The target is an amino acid ABC transporter substrate-binding protein from Pseudomonadota: MTAMPNARNTGFTRRLALAAFALGLAVAPAAADTLADVAARHKLVVGVEAGGTGAIISQQPDGKIVGLDAELSDYVAKKLGVELEMVPTAWPGIIPALLSSRFDLILSGMTATKARAEKVAFSVPYGDASLVAAAMTANAAMTSAADLPGKTIGVLLGTNTHEFAKKYGATLEAAGKKGLTIKTYDDIPAMLVEMANGNIDALMLPAPIIGGYLAKRPGQFRLIDGLGDKSWFAAAVRKDDPTLLAAVNAALDAAKADGTLAALQTKWLGKPTEGIPAVLDLK

The starting design is a 91-residue helical minibinder: SELSDEEVEEISEEILEILSEIFAEKGLSYEEKEEKFVEEIKKNFKVTEEKAKKIFKGYVRYIADRLFYNPKSEEEFLKWLKIALRKIIEQ

This is the structural model for those sequences.
Amino acid sequence: MTAMPNARNTGFTRRLALAAFALGLAVAPAAADTLADVAARHKLVVGVEAGGTGAIISQQPDGKIVGLDAELSDYVAKKLGVELEMVPTAWPGIIPALLSSRFDLILSGMTATKARAEKVAFSVPYGDASLVAAAMTANAAMTSAADLPGKTIGVLLGTNTHEFAKKYGATLEAAGKKGLTIKTYDDIPAMLVEMANGNIDALMLPAPIIGGYLAKRPGQFRLIDGLGDKSWFAAAVRKDDPTLLAAVNAALDAAKADGTLAALQTKWLGKPTEGIPAVLDLK
Amino acid sequence: SELSDEEVEEISEEILEILSEIFAEKGLSYEEKEEKFVEEIKKNFKVTEEKAKKIFKGYVRYIADRLFYNPKSEEEFLKWLKIALRKIIEQ
Repeated sequence: MTAMPNARNTGFTRRLALAAFALGLAVAPAAADTLADVAARHKLVVGVEAGGTGAIISQQPDGKIVGLDAELSDYVAKKLGVELEMVPTAWPGIIPALLSSRFDLILSGMTATKARAEKVAFSVPYGDASLVAAAMTANAAMTSAADLPGKTIGVLLGTNTHEFAKKYGATLEAAGKKGLTIKTYDDIPAMLVEMANGNIDALMLPAPIIGGYLAKRPGQFRLIDGLGDKSWFAAAVRKDDPTLLAAVNAALDAAKADGTLAALQTKWLGKPTEGIPAVLDLK
Repeated sequence: SELSDEEVEEISEEILEILSEIFAEKGLSYEEKEEKFVEEIKKNFKVTEEKAKKIFKGYVRYIADRLFYNPKSEEEFLKWLKIALRKIIEQ
């Protein structure tokens, strides 16, 4: 708006100063940023463990991935204005694959733990991850936690449940009881078949994950709870991705505020999850 | 040269028989069951180890669905499993 009073030398000097400034900015390297990469590719890539038939996440025979976390991942991608790609990955390798950038985040019923938080950054919590054991109803020797000493327990390799079972067994031994024999599996169907065949006495999983199997065949399992403290599901990103983490948190908070999370929990788990804290407190 | 629906059905039933025999064998760990199954499938169907492991996991999931899932859901899963099986064998 205001014209410069001396255009003769000012115009030439300004063009040189602006060109030098613009050239200096043009040669500076752009900072690497996963959120910027997501926007540029128009795609959010999410690592998932989808080998079971649970309500949280599973892969159908045609390869389609479904469940609460699949629809929640789609919601997050839409909030970022991008498309979704889900990459099935076996649980033992899922954190290493995140760290090697095979995907941008994990959103797959992952329990947030202090040990995992040493390697990844967790989002705000979005679901209940409390652990239960499950036994065949026909197995009369497995009715409560008091029956666990000396038993064979199935767990998914590399999960927080695997670590919990090891600690639980050690606690039993410290109390003068028989510990646990722990057998590891790569997927939930393997554990279910082995339990039905009597090769494990029980399996351990987060309660919502086993709940999908209970809903299809009531009376097949007996749940054994009271095993440990409350735990929470959260999405995981690399620690050097704070802008992506902030965007994921904003999307998850939006899902909580607009009722989408509660609706997804009702659809897949039968009721909304109550008492989800606003932030994680990992000790 | 493409497999008929009846041929895929016969192969699927043969896979279930192999799996049933291996799971009935006493003293095998789960890993040993998988290894034994993979050896049989590679021999009988000339597929890679990776593909034989996919067949193993798919059929173990089918059995788990049969034991713990809605019967209609298990029937639908088996249909899709046969579609995947056809692709694996015909490659």

The site combines a hydrophobic helical patch (P189, L192, V193, A196), the neighbouring Y213 to F221 region, a glycine-rich loop (A50 to A55) and a turn around P61. The binder lays helix 3 across the patch, while helix 4 meets the turn. All structures and binding effects here are computed predictions, not experimental findings. Each trial modifies the best design so far, called the parent.

Trial 1, P71K, probably leaves the binder holding the target more tightly. Both residues, in the loop after helix 3, rest against target R217, so the gain may come from freeing the backbone of proline's constraint. Binder F68 adds contacts with target Y213 and Q220, and binder D65 reaches target T53, though helices 1 and 2 lose some contacts. The replacement is kept.

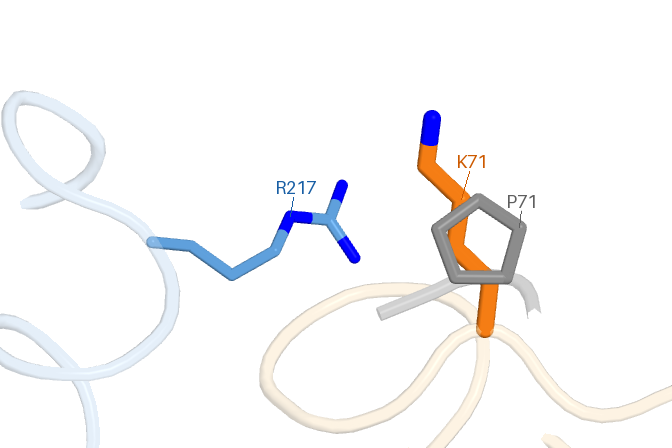
P71K beside target R217, with the old side chain gray, the new one orange and target residues blue. Throughout, dashed lines are the polar contacts of just the one model drawn; the discussion ignores those that don't recur across predictions.

Trial 2 combines D65S, L67Y and Y69D, and the variant's predicted affinity falls sharply. In the parent, these helix 3 residues respectively touch target T53, make a backbone hydrogen bond to R217, and lie against G54, Y213 and K216. The variant cannot be placed reliably on the target. Losing the ring at 69 is a plausible cause, but the three effects cannot be separated.

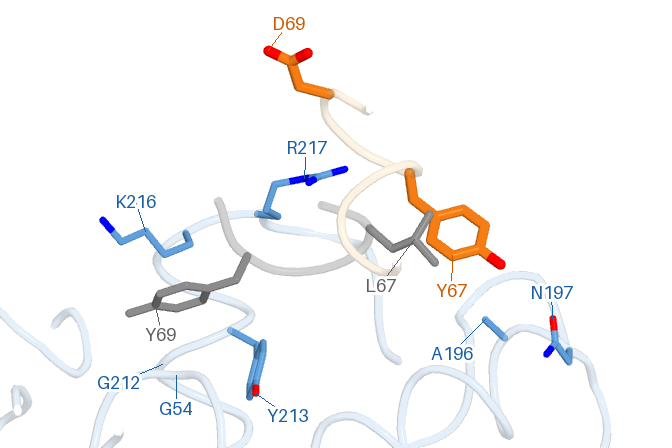
L67Y and Y69D laid onto the parent's pose, near target G54, A196, Y213 and R217.

Computationally, the binder carrying A64F in trial 3 binds far less favorably than the parent. The alanine on helix 3 sits directly against target P189, and with phenylalanine no convincing binding mode emerges. Hydrophobic as this patch is, it seems to lack room for a ring.

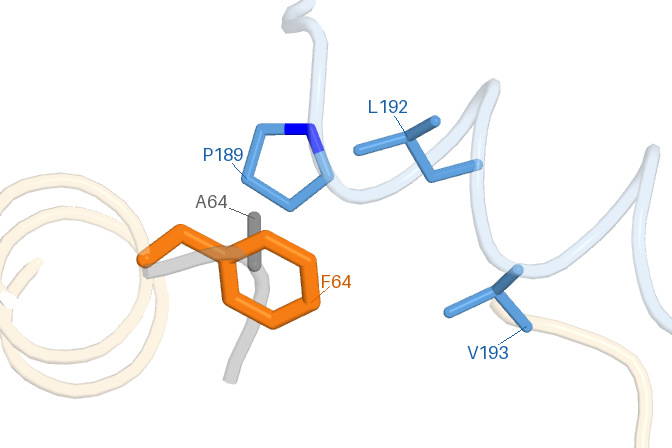
A64F with target P189, L192 and V193.

Trial 4, A64E, probably leaves the binder holding much less tightly, again without a dependable placement. Glutamate would push both bulk and charge toward target P189. That two such different residues fare alike suggests size is the shared problem.

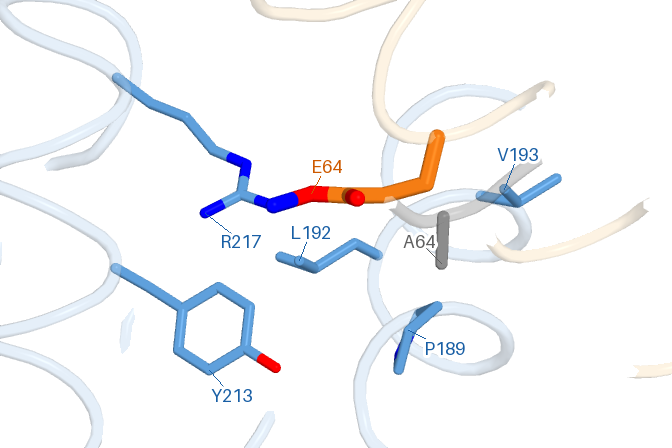
A64E among target P189, L192, V193, Y213 and R217.

In trial 5, the N70Y variant's predicted affinity increases. The loop asparagine only grazes target K216, whereas the tyrosine makes a backbone hydrogen bond with target R217. Binder F23 and Y30 regain their packing on target V193 and Y185, and binder K33 its salt bridge to target E194. The benefit may therefore lie in how the binder seats itself. This becomes the parent.

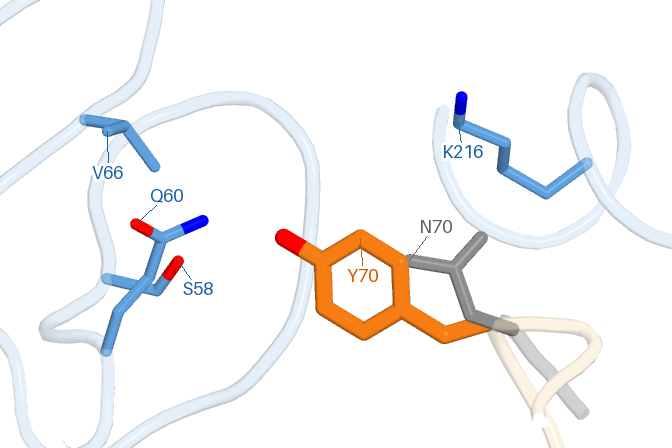
N70Y near target S58, Q60, V66 and K216.

In the calculations for trial 6, the binder carrying V60T compares very unfavorably with the parent. Valine on helix 3 meets target P189; threonine touches A190 and V193 as well, but the contacts just regained by binder F23, Y30 and K33 disappear. Since the two residues have similar shapes, the likely cost is burying a hydroxyl against a nonpolar surface.

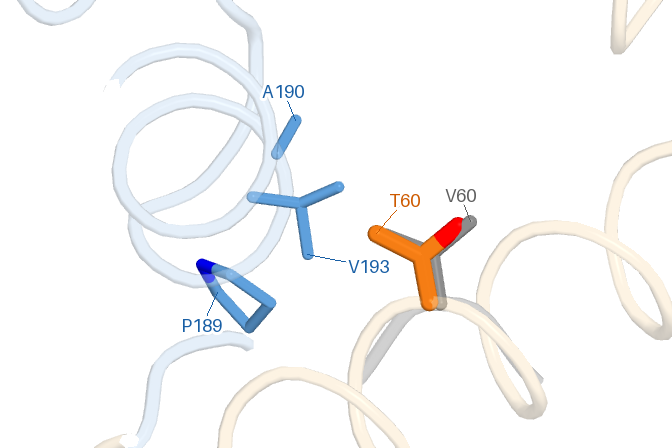
V60T against target P189, A190 and V193.

Trial 7, R61Q, is expected to loosen binding greatly. From helix 3, the arginine hydrogen-bonds to the backbone of target G52 and Q59 while leaning on P189. Glutamine keeps P189 and touches T53 but makes neither bond, presumably lacking the reach and multiple donors needed to bridge those carbonyls.

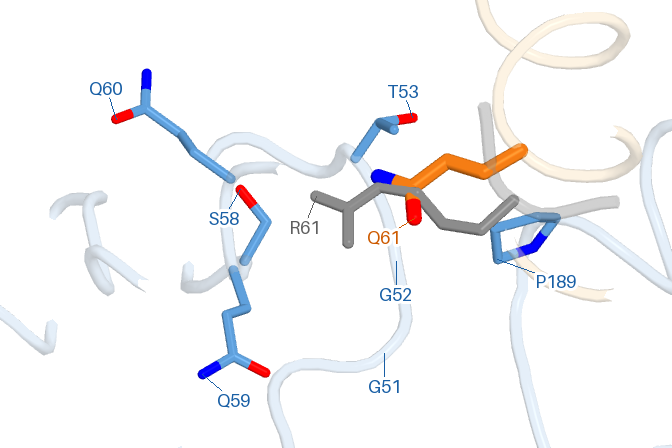
R61Q with target G52, T53, Q59 and P189.

Trial 8 brings Y70H, K87R and I89L together, and modelled affinity rises. On helix 4, R87 settles against target D62 and G63, which the lysine only brushes, while neither residue at 89 makes a lasting target contact. H70 gives up the backbone bond to target R217. Meanwhile, binder R61 switches its hydrogen bonding to the backbone of target G51, and binder Y62 takes over at Q59. The new packing at 87 may help, but no replacement can be credited alone. All three pass into the new parent.

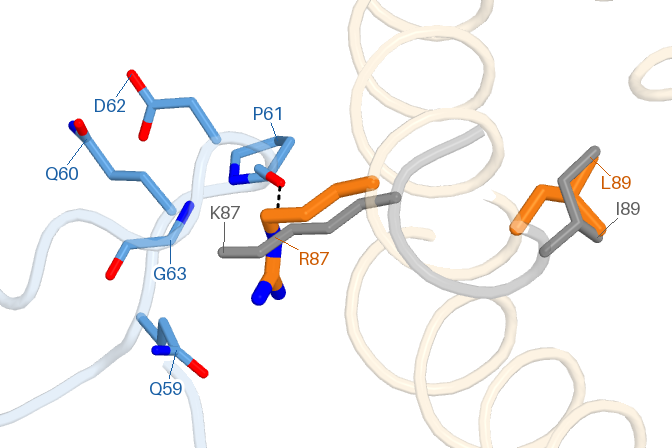
K87R and I89L with target Q59 to G63.

Computationally, the binder carrying F68I in trial 9 binds far less well than the parent. The phenylalanine, near the end of helix 3, nestles among target M136, L192, A196, Y213, Q220 and F221. Isoleucine retains only L192, Y213 and F221, and the backbone bond to Q220 goes too. A shorter, branched side chain apparently cannot fill this pocket.

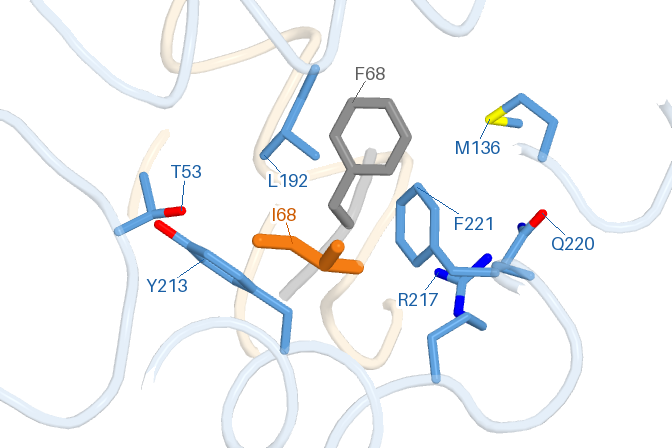
F68I among target M136, L192, Y213, Q220 and F221.

Trial 10, R87N, probably leaves binding about as tight as before. Packing against target D62 and G63 gives way to a hydrogen bond with the backbone of target P61, seemingly an even trade. The parent keeps R87.

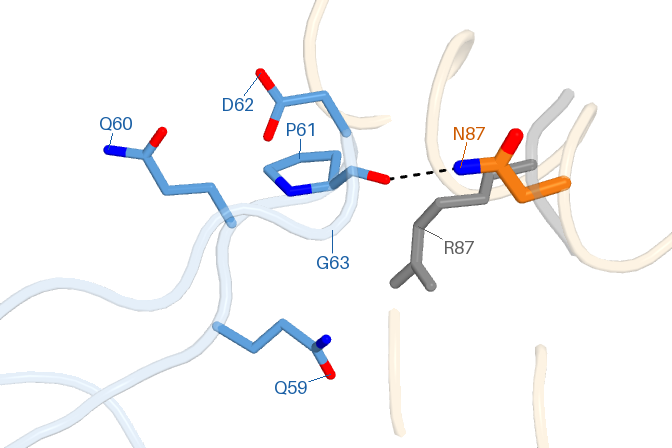
R87N beside target P61, D62 and G63.

With V60H, Y69Q and R87V in trial 11, predicted affinity drops steeply, and the binder's position becomes uncertain. In the parent these residues cover target P189, the surface formed by G54, A55, Y213 and K216, and the turn at D62 and G63. A polar residue at 60 is suspect after V60T, but either of the other replacements could contribute.

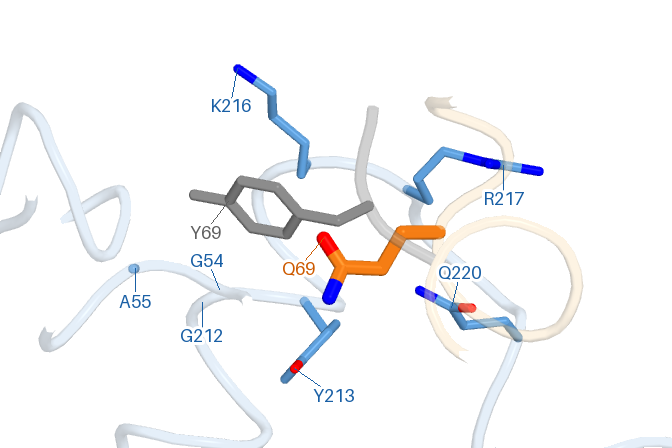
Y69Q laid onto the parent's pose, near target G54, A55, Y213 and K216.

In trial 12, the binder carrying K57Q is computed to bind comparably to the parent. The helix 3 lysine forms a salt bridge with target D186, while glutamine merely skims D187. The bridge seems to be worth little, as is common where water competes for the charges. K57 stays.

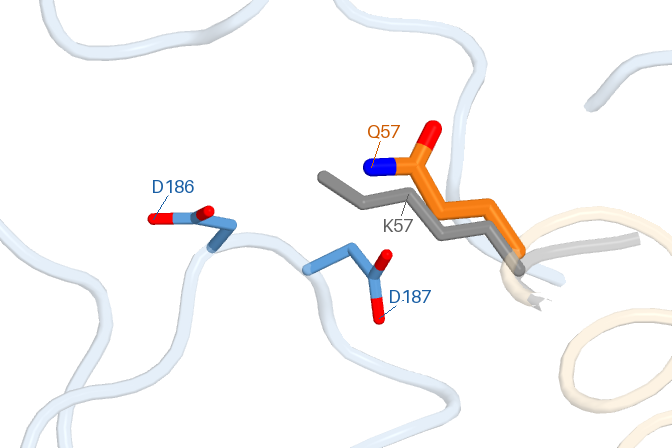
K57Q near target D186 and D187.

Trial 13, Y69F, probably leaves the binder gripping far less tightly. The ring still meets target G54, Y213 and K216, but without the hydroxyl it no longer reaches A55. Binder R61 also shifts from target G51 to Q59, and binder F68 loses its backbone bond to Q220. The hydroxyl may help seat helix 3 against the glycine-rich loop, though these modest changes do not fully explain so large a loss.

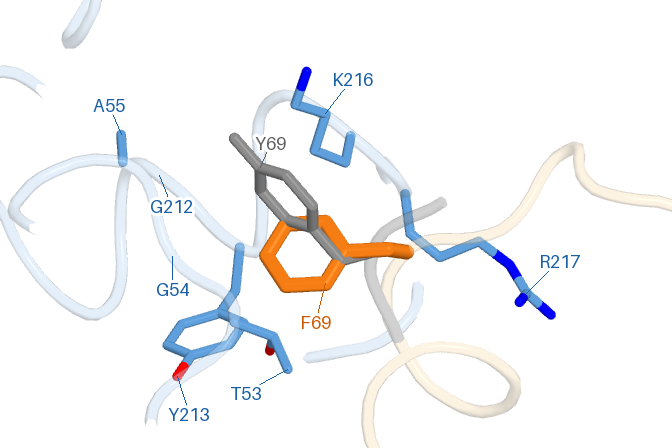
Y69F with target G54, A55, Y213 and K216.

Trial 14 combines R61E, D65T and R87A, and predicted affinity decreases greatly, with no trustworthy arrangement of the complex. The parent uses these positions to engage target G51 and P189, T53, and D62 and G63. Glutamate cannot donate arginine's hydrogen bond to the G51 backbone, an explanation consistent with R61Q, although its effect is not isolated here.

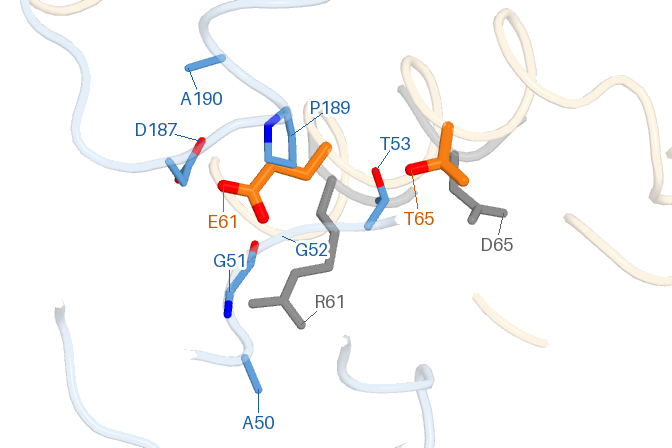
R61E and D65T laid onto the parent's pose, near target G51, T53 and P189.

The best design comes from trial 8. It carries P71K, N70H (by way of tyrosine), K87R and I89L, and is predicted to bind far better than the start, with a confidently modelled interface: SELSDEEVEEISEEILEILSEIFAEKGLSYEEKEEKFVEEIKKNFKVTEEKAKKIFKGYVRYIADRLFYHKKSEEEFLKWLKIALRRILEQ

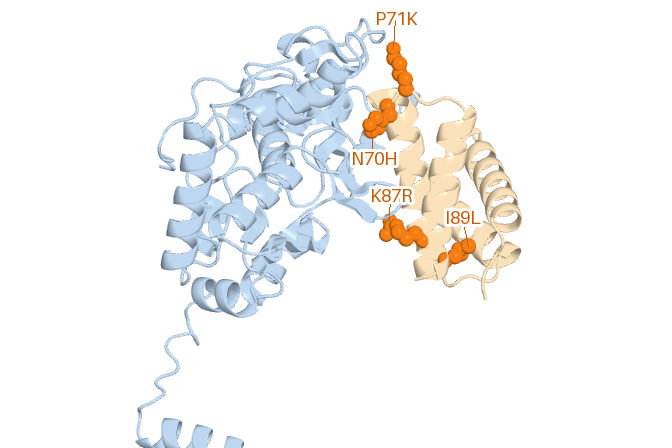
The final complex, with the target pale blue, the binder pale orange and side chains that differ from the start as orange spheres.

The predictions favor a binder anchored by helix 3, with nonpolar V60 and small A64 against target P189, arginine at 61 bonding to the target backbone, phenylalanine at 68 filling the pocket around target L192 and F221, and tyrosine at 69 spanning target A55 and Y213. The gains come from the flanks: lysine rather than proline at 71, tyrosine at 70, and then histidine there together with R87 and L89. Position 87 also accepts asparagine, and 57 can do without its charge. What to avoid is bulk at 64, polarity at 60, a shorter or acidic residue at 61, and loss of either the ring at 68 or the hydroxyl at 69.